# Mutating an antibody Fv against ribosomal protein uL18

The target was large ribosomal subunit protein uL18 from the Patescibacteria group: MIHQVTIKQRRSKRVARIRAALVGSVRRPRLAIFRSHRSLYGQLIDDEKQITIGSVKTGGTNTASGSALGTSIIDLCRKKKIKQLIFDRGGYKYHGVIKQVADTVREGGIIV

The starting Fv, numbered sequentially along each chain, was: VH: EVTLKESGPALVKPTQTLTLTCTFSGFLLGIDYLAVGWIRQPPGKALEWLANILSDELIRYNPSLKNRLTISKDTSKNQVVLTMTNMDPVDTATYYCARTRNLIFDVWGQGTMVTVSS VL: DIQMTQSPSSLSASVGDRVTITCLASEDIDGSLAWYQQKPGKAPKLLIYAAEVLQSGVPSRFSGSGSGTDYTLTISSLQPEDFATYYCQQYYSGHRTFGGGTKVEIK

The predicted pose of the binder on its target:
């Protein structure tokens, strides 16, 4: 009997692979970005233990604030001896301020 | 619209096992780091976290209750199941399931009251 | 475990008053703190996360602040619909723990 991959099976298989590839750990935490009206917030998450490793925030939501957040993330990573992150844009489009955060973090030598 | 709804028995006898089901819609468990957790609240008392599940490999329990709790999922039904063994009158509470992203409970079910008595 | 101590346990205030509720963590939680509102007979509702970030749809009269171990929730001008119990919750390390709650009664 020929096994046919259903649409549900294809979605389910792809979802499982994405989870495995994108799960934060102590060695490679997930950087989650939150944007409010007045501030940017970055949270480093160990999904395996389901804990927050650390967090940073900055006033403002413009590109300069994105660079400031990125700098704070670099400092937190150095303090915690973290060399790599999973970048989680949290439903925001990857451009503008969100991209500036990621670019700044990369410029600090953190693998993103 | 994201919704969660708890179902299970309203009355359980001491020593019995409680099984609660959370049926949710509007999101997929494990996509975008979305998970489901269980929280209980005894009448007139504070909230107490019980368990979270993101996937079969990413499960966390309240350490004080871990020997009594099992959480599992059925993604084909959009359900999460909590089992709590050896129920006692002190476990009388409203039991909530809630969605979590980044360890924060952003959408809650209505809750189901479970009374443990003879 | 990180213990969360809320104060006061209850308070009464008039419409229009400024209300402040405090939450003390037994150790530094690095701003990993959420506030929930629970009205009688209802499920909790997320108000604030990351100590100070308002959840979508929450009125601007609510604000959060704090760092380290000390956190506050402020309602700048109390409204009749703000009669509720308020809970803080840490999500930093270990397992999640909630404060004991603060019941706000409107005079």
């Amino acid at each position: 009997m020929i096994h046919q991959v259903t649409i549900k099976q294809r979605r389910s298989k792809r979802v499982a692979r994405i989870r495995a590839a994108l799960v934060g750990s102590v060695r490679r935490p997930r950087l989650a970005i939150f944007r409010s009206h007045r501030s940017l917030y970055g949270q480093l998450i160990d999904d395996e233990k389901q804990i927050t490793i650390g967090s940073v925030k900055t006033g403002g939501t413009n590109t300069a604030s994105g660079s400031a957040l990125g700098t704070s993330i670099i400092d937190l990573c150095r303090k915690k001896k973290i060399k790599q992150l999973i970048f989680d844009r949290g439903g925001y489009k990857y451009h503008g301020v969100i991209k500036q955060v990621a670019d700044t973090v990369r410029e600090g030598g953190i693998i993103v | 619209e994201v919704t969660l709804k708890e179902s299970g028995p309203a009355l359980v006898k001491p020593t019995q096992t409680l099984t609660l089901t959370c049926t949710f819609s509007g999101f997929l468990l494990g996509i975008d780091y979305l998970a489901v957790g269980w929280i209980r609240q005894p009448p007139g008392k504070a909230l107490e976290w019980l368990a979270n599940i993101l996937s079969d490999e990413l499960i966390r329990y309240n350490p004080s209750l871990k020997n009594r709790l099992t959480i599992s999922k059925d993604t084909s039904k959009n359900q999460v199941v909590l089992t709590m063994t050896n129920m006692d009158p002190v476990d009388t509470a409203t039991y909530y399931c809630a969605r979590t992203r980044n360890l924060i409970f952003d959408v809650w079910g209505q809750g189901t009251m479970v009374t443990v008595s003879s | 475990d990180i213990q969360m101590t809320q104060s006061p346990s209850s308070l009464s205030a008039s419409v229009g008053d400024r209300v402040t509720i405090t939450c003390l963590a037994s150790e530094d939680i690095d701003g990993s703190l959420a506030w929930y509102q629970q009205k009688p007979g209802k499920a909790p509702k997320l108000l604030i996360y990351a100590a100070e970030v308002l959840q979508s749809g929450v009125p601007s009269r609510f604000s959060g602040s704090g760092s380290g171990t000390d956190y506050t929730l402020t309602i700048s001008s109390l409204q009749p619909e703000d009669f509720a119990t308020y809970y803080c919750q840490q999500y930093y390390s270990g397992h999640r723990t909630f404060g004991g709650g603060t019941k706000v009664e409107i005079k």

All structures and outcomes here were predicted by computation, not measured.

## Variant 1: heavy-chain threonine 100 to valine

Honestly, mutating heavy-chain threonine 100 to valine looked like a predicted improvement on the starting Fv. Neither side chain at this CDR-H3 position made steady contact with the target, but nearby heavy-chain Leu103 began to pack against target Ile45. Valine swaps threonine's hydroxyl for a methyl group, which may have helped the loop settle against the target. This variant became the parent sequence, the basis for further mutation and comparison.

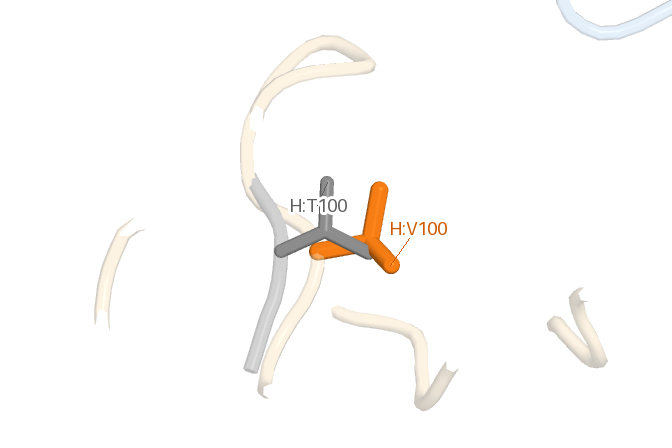
Heavy-chain threonine 100 to valine, with the old side chain gray and the new one orange; target residues, blue in close-ups, were too distant to draw. Throughout, dashed lines are the polar contacts of just the one model drawn; the text follows the consensus of the predictions, so the two can differ.

## Variant 2: heavy-chain asparagine 52 to leucine; light-chain serine 32 to lysine and glutamate 52 to tyrosine

Once these three mutations were introduced, the predicted interaction weakened sharply. Heavy-chain Asn52 in CDR-H2 had hydrogen-bonded to target Gln50, and light-chain Glu52 in CDR-L2 had formed a salt bridge with target Lys57. Neither replacement offered the same chemistry, and the Fv adopted a different pose.

Heavy-chain Leu52 now lay against target Glu107, while light-chain Tyr52 found no steady partner. Light-chain Lys32 in CDR-L1, where serine had grazed target Thr52, met target Thr71 and paired with Asp75. The new salt bridge evidently did not make up for the losses, and the parent sequence was kept.

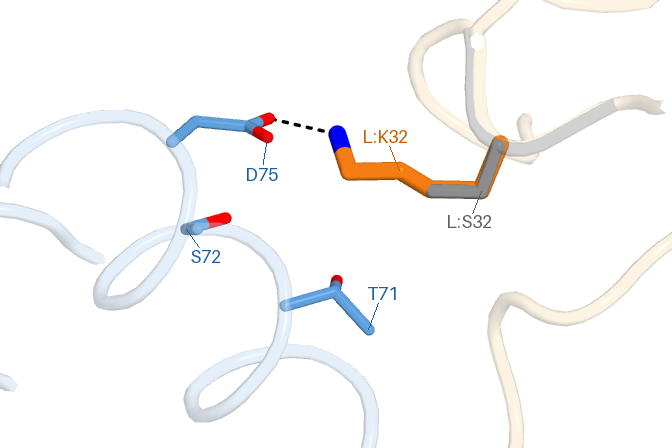
Light-chain serine 32 to lysine near target Thr71, Ser72 and Asp75, with the old binder laid onto the new pose.

## Variant 3: light-chain glycine 31 to leucine

In the predictions, the light-chain glycine 31 to leucine variant looked like a better binder than the parent sequence. Glycine had made no steady contact from this CDR-L1 position, whereas leucine reached target Tyr41 and Lys57. An aromatic ring and the hydrocarbon stem of a lysine both suit a nonpolar neighbour, which probably explained the gain.

Light-chain Ser32 also gained a hydrogen bond to target Thr52, although other contacts lapsed, including one from the backbone of heavy-chain Asn102 to target Gln43. The mutation was carried forward.

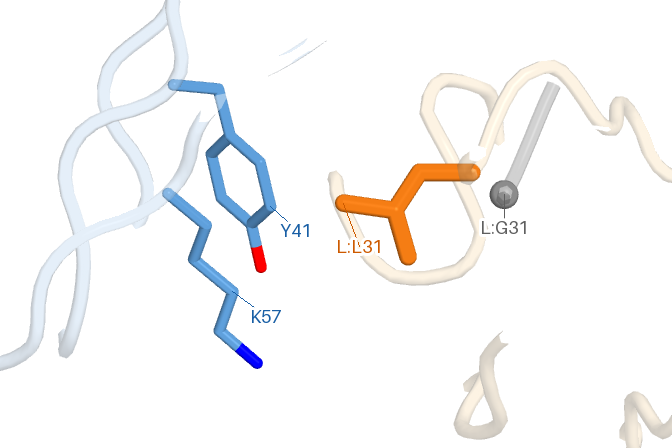
Light-chain glycine 31 to leucine, with target Tyr41 and Lys57.

## Variant 4: heavy-chain isoleucine 31 to threonine

The heavy-chain isoleucine 31 to threonine variant was set against the parent sequence, and its computed binding was about the same. This CDR-H1 isoleucine had only brushed target Val15 and Arg19, and the smaller, more polar threonine made no steady contact. Such a marginal touch seemed to count for little. The mutation was not kept.

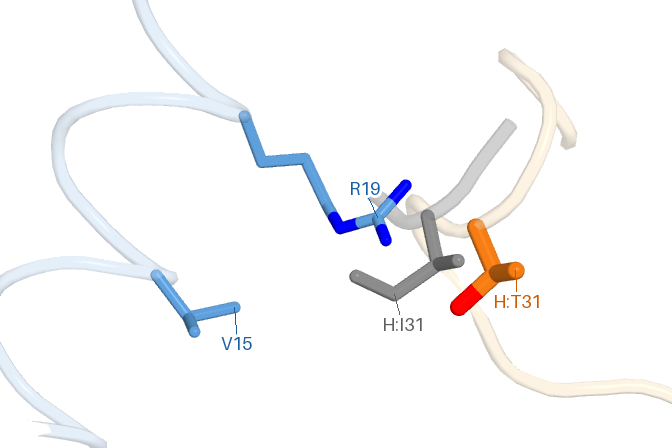
Heavy-chain isoleucine 31 to threonine, with target Val15 and Arg19.

## Variant 5: heavy-chain isoleucine 59 to lysine

With heavy-chain isoleucine 59 changed to lysine, binding was expected to be comparable. Although its CDR-H2 neighbours touched the target, position 59 made no lasting contact with either side chain, so the added charge presumably had nothing to pair with. The parent sequence stayed as it was.

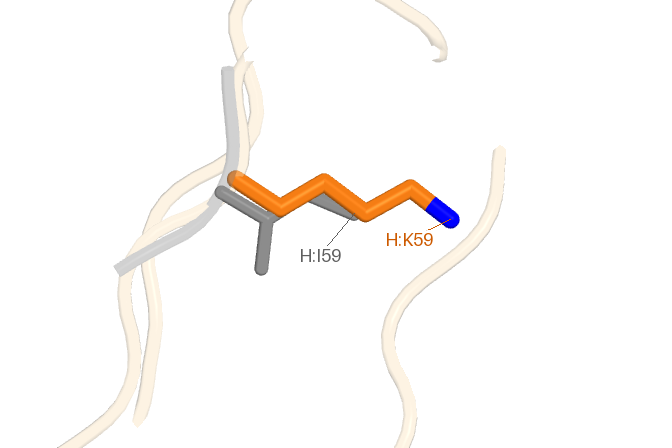
Heavy-chain isoleucine 59 to lysine, with no target residue near enough to draw.

## Variant 6: heavy-chain glycine 30 to alanine and leucine 103 to isoleucine; light-chain serine 93 to aspartate

This triple mutant looked like a long step backward in predicted binding. Heavy-chain Ile103 retained leucine's partners, target Ile45, Gln50 and Ile51. Heavy-chain Ala30 in CDR-H1 lost a faint touch on target Arg19, and light-chain Asp93 in CDR-L3 skimmed target Gln50 and Ile51 as serine had.

Hydrogen bonding around target Gln50 shifted, however: heavy-chain Asn52 let go, and light-chain Arg96 switched from its backbone to its side chain. That rearrangement may have been costly, but no single mutation could be blamed from this variant. All three were dropped.

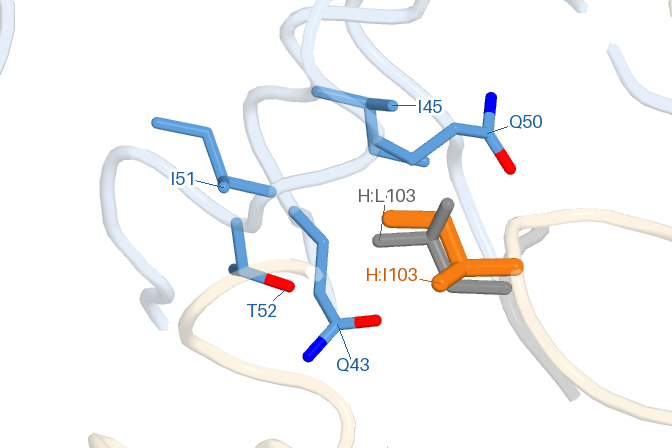
Heavy-chain leucine 103 to isoleucine, with target Gln43, Ile45, Gln50, Ile51 and Thr52.

## Variant 7: heavy-chain asparagine 52 to histidine

Once heavy-chain asparagine 52 was mutated to histidine, the modelled interaction weakened. Histidine preserved the hydrogen bond to target Gln50 and added packing against it. Yet heavy-chain Arg60 lost its packing on target Lys49, and light-chain Arg96 lost its bond to the backbone of target Gln50. The larger ring may have kept its own contact at its neighbours' expense. Asparagine was retained.

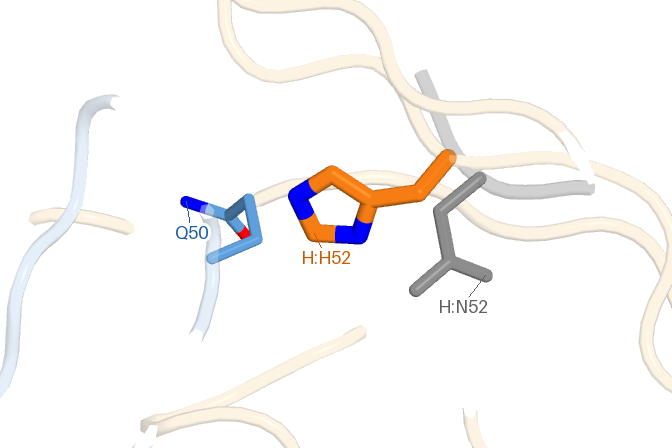
Heavy-chain asparagine 52 to histidine, with target Gln50.

## Variant 8: heavy-chain leucine 103 to histidine

The heavy-chain leucine 103 to histidine variant looked like a far worse predicted binder than the parent sequence. Histidine still met target Gln50 and Ile51 but no longer Ile45, and light-chain Ser32 lost its hydrogen bond to target Thr52. A flat, polar ring was probably a poor match for a site flanked by isoleucines. The mutation was discarded.

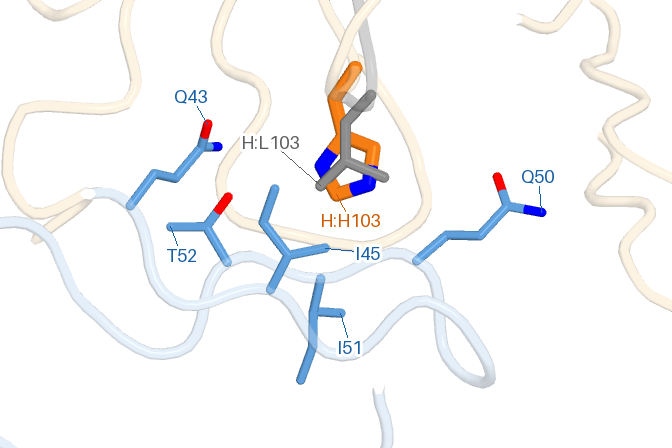
Heavy-chain leucine 103 to histidine, with target Gln43, Ile45, Gln50, Ile51 and Thr52.

## Variant 9: heavy-chain leucine 103 to phenylalanine; light-chain glutamate 52 to aspartate and tyrosine 91 to threonine

With these three mutations made, binding was expected to be much poorer. Heavy-chain Phe103 held target Gln50 and Ile51 but lost Ile45. In CDR-L3, light-chain Thr91 only grazed target Gln43 and Thr52, lacking the backbone hydrogen bond that tyrosine had made to the latter. Light-chain Asp52, shorter but still acidic, kept the salt bridge to target Lys57 while losing glutamate's hydrogen bond and packing with target Tyr41. Any of these losses could have contributed, and none of the mutations was kept.

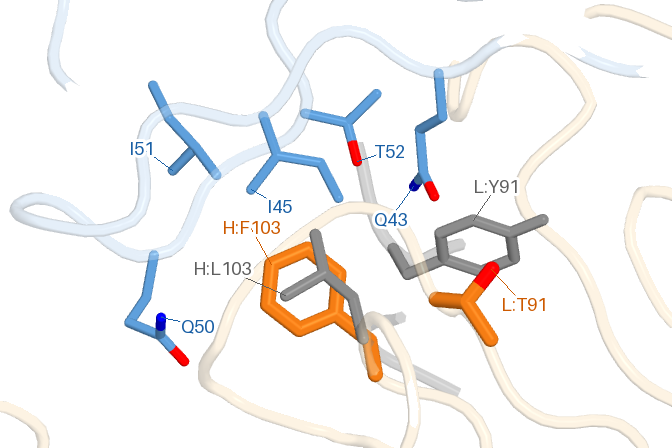
Heavy-chain leucine 103 to phenylalanine and light-chain tyrosine 91 to threonine, with target Gln43, Ile45, Gln50, Ile51 and Thr52.

## Variant 10: heavy-chain glycine 30 to serine; light-chain serine 32 to asparagine and histidine 95 to proline

This variant was set against the parent sequence, and its predicted binding was essentially indistinguishable. Light-chain Asn32 packed against target Thr52, serine's former hydrogen-bond partner, and bonded to target Ser55 instead. Meanwhile, the backbone of light-chain Asp30 lost its own bond to that serine, so gains and losses may have cancelled. Neither heavy-chain Ser30 nor light-chain Pro95 in CDR-L3 steadily engaged the target. The parent sequence remained.

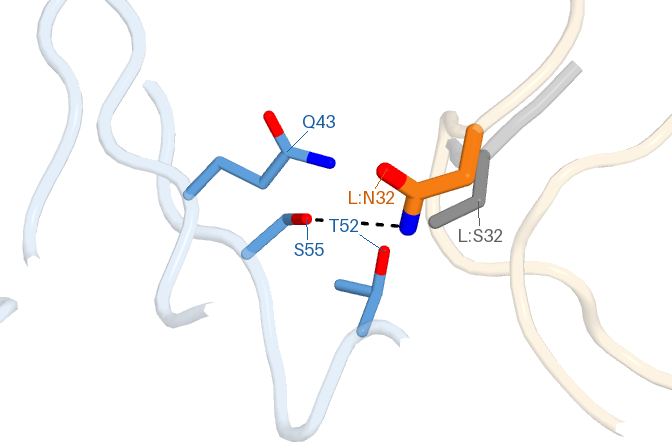
Light-chain serine 32 to asparagine, with target Gln43, Thr52 and Ser55.

## Variant 11: heavy-chain leucine 103 to phenylalanine

Honestly, heavy-chain leucine 103 to phenylalanine on its own looked like a major setback in the predictions. The ring touched target Ile45, Gln50 and Ile51, just as leucine had. Elsewhere, heavy-chain Tyr33 came away from target Val23, and hydrogen bonds broke between heavy-chain Asn52 and target Gln50 and between light-chain Ser32 and target Thr52. Being hydrophobic was apparently not enough, and the extra bulk may have displaced the surrounding loops. Leucine stayed.

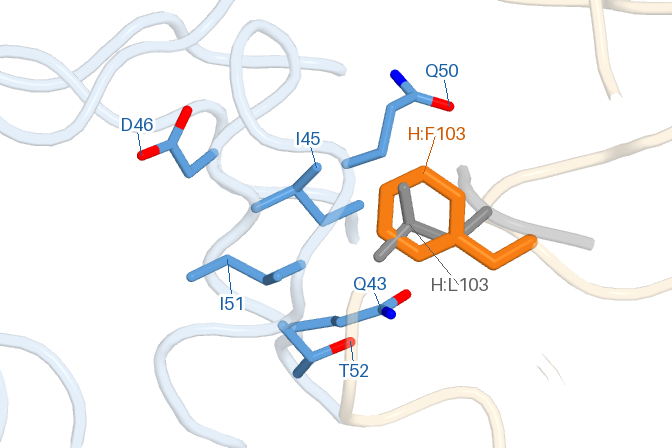
Heavy-chain leucine 103 to phenylalanine, with target Gln43, Ile45, Asp46, Gln50, Ile51 and Thr52.

## Variant 12: heavy-chain arginine 60 to lysine; light-chain serine 32 to tyrosine and tyrosine 92 to leucine

Once these mutations were in place, the computed interaction weakened greatly. Heavy-chain Lys60 in CDR-H2 kept the positive charge and the contact with target Gln50, but lost arginine's packing on target Lys49 and the hydrogen bond to its backbone. Light-chain Leu92 in CDR-L3 gave up tyrosine's packing and backbone-to-backbone bond with target Thr52.

Light-chain Tyr32 spread across target Thr52, Gly54 and Ser55, while light-chain Asp30 lost part of its hold on target Ser55. The large new side chain may have crowded the area, although its effect was not isolated. The variant was set aside.

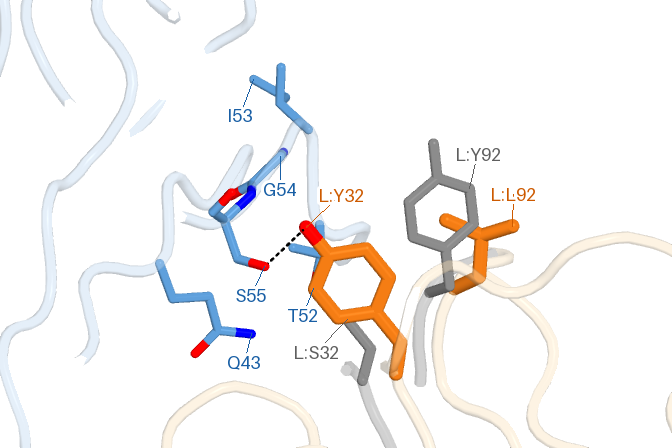
Light-chain serine 32 to tyrosine and tyrosine 92 to leucine, with target Gln43, Thr52, Ile53, Gly54 and Ser55.

## Variant 13: heavy-chain leucine 34 to valine, aspartate 56 to glutamate and isoleucine 104 to threonine

As modelled, this variant looked like a better binder than the parent sequence. The positions lay in CDR-H1, CDR-H2 and CDR-H3 respectively, and none steadily touched the target before or after. Heavy-chain Leu54 took over from Leu58 against target Val23, light-chain Ala50 and Val53 gained packing on target Phe34, and light-chain Leu31 left target Lys57. The loops may have settled differently, but the contacts did not reveal which mutation mattered. All three entered the parent sequence.

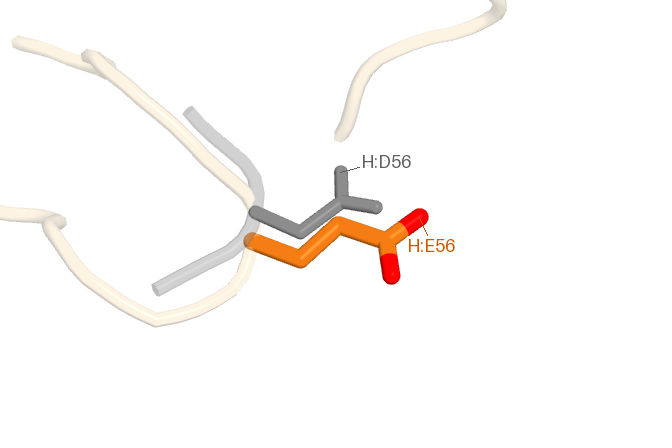
Heavy-chain aspartate 56 to glutamate, with no target residue near enough to draw.

## Variant 14: heavy-chain tyrosine 33 to glutamine and leucine 103 to tyrosine; light-chain valine 53 to arginine

Set against the parent sequence, this variant had far inferior predicted binding. It could not be placed reliably on the target, so its contacts were unknown. Previously, heavy-chain Tyr33 in CDR-H1 had rested on target Leu22, Val23, Arg30 and Asp88, and light-chain Val53 in CDR-L2 on target Phe34 and Tyr41. Making both more polar while enlarging heavy-chain Leu103 plausibly disrupted several packing sites at once. The mutations were dropped.

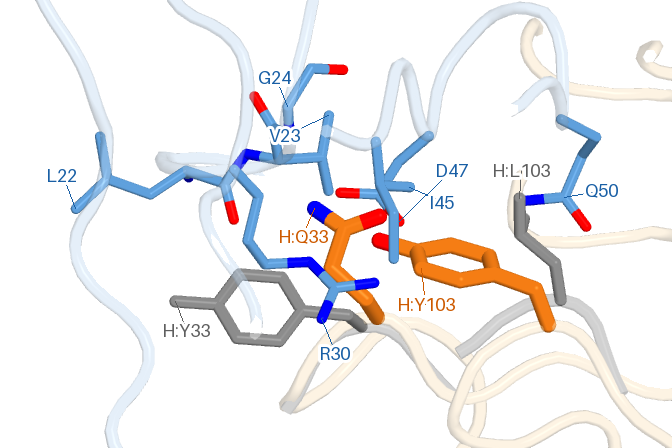
Heavy-chain tyrosine 33 to glutamine and leucine 103 to tyrosine, laid onto the earlier pose near target Leu22, Val23, Arg30, Ile45 and Gln50.

## Variant 15: heavy-chain leucine 103 to isoleucine

With only heavy-chain leucine 103 changed to isoleucine, binding was expected to be poorer. The contacts did not explain this: packing on target Ile45, Gln50 and Ile51 persisted, and heavy-chain Arg60 even gained a hydrogen bond to the backbone of target Glu48. Isoleucine matches leucine in size but branches closer to the backbone, which suggested that the site was sensitive to shape. Leucine was retained.

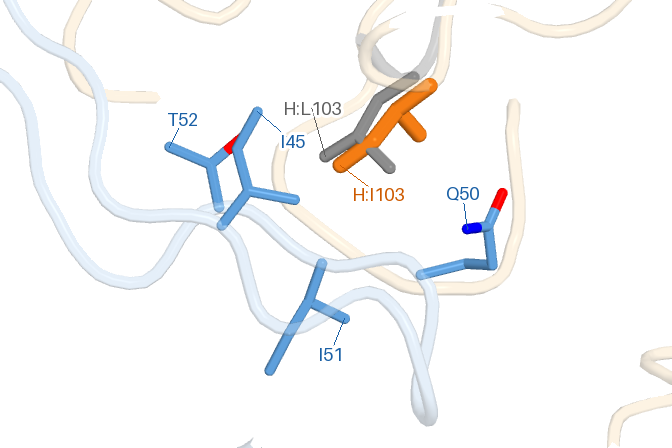
Heavy-chain leucine 103 to isoleucine, with target Ile45, Gln50, Ile51 and Thr52.

## Variant 16: light-chain serine 93 to glycine

The light-chain serine 93 to glycine mutant looked like a wash in the predictions. Both residues merely skimmed target Gln50 and Ile51, so the serine side chain probably contributed little. Heavy-chain Arg60 gained a hydrogen bond to the backbone of target Lys49 without evident benefit. The mutation was not adopted.

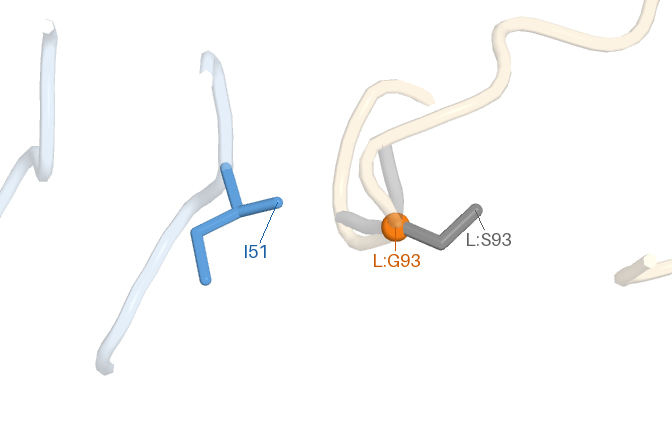
Light-chain serine 93 to glycine, with target Ile51.

## The final design

Variant 13 was the best overall, with far better predicted binding than the starting Fv. It carried heavy-chain leucine 34 to valine, aspartate 56 to glutamate, threonine 100 to valine and isoleucine 104 to threonine, plus light-chain glycine 31 to leucine.

Its sequence was: VH: EVTLKESGPALVKPTQTLTLTCTFSGFLLGIDYVAVGWIRQPPGKALEWLANILSEELIRYNPSLKNRLTISKDTSKNQVVLTMTNMDPVDTATYYCARVRNLTFDVWGQGTMVTVSS VL: DIQMTQSPSSLSASVGDRVTITCLASEDIDLSLAWYQQKPGKAPKLLIYAAEVLQSGVPSRFSGSGSGTDYTLTISSLQPEDFATYYCQQYYSGHRTFGGGTKVEIK

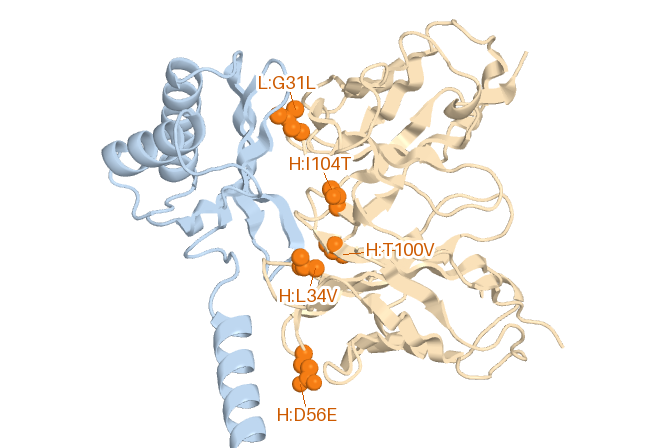
The final complex, with the target pale blue, the binder pale orange and the side chains that differ from the start as orange spheres.

## What this target wanted from a binder

The predictions favored leucine at heavy-chain 103, against target Ile45, Gln50 and Ile51. Around target Gln50, they preferred compact heavy-chain Asn52 to histidine, alongside heavy-chain Arg60 and light-chain Arg96. Light-chain Asp30 and Ser32, with the backbones of light-chain Tyr91 and Tyr92, supplied hydrogen bonds along the target strand at Thr52 and Ser55.

Around this core, aromatic heavy-chain Tyr33 covered target Leu22 and Val23, polar heavy-chain Asn102 bonded to target Arg30, and acidic light-chain Glu52 engaged target Tyr41 and Lys57. Light-chain Tyr49, Ala50 and Val53 gave target Phe34 nonpolar packing. Leucine was favored over glycine at light-chain 31, although its partner in the final model had become target Ser55. The other retained mutations lay at loop positions without steady target contact, so such positions were worth exploring.

The predictions argued against rings or altered branching at heavy-chain 103, and against combinations that disturbed the hydrogen bonds around target Gln50 and Thr52, even when they added contacts elsewhere.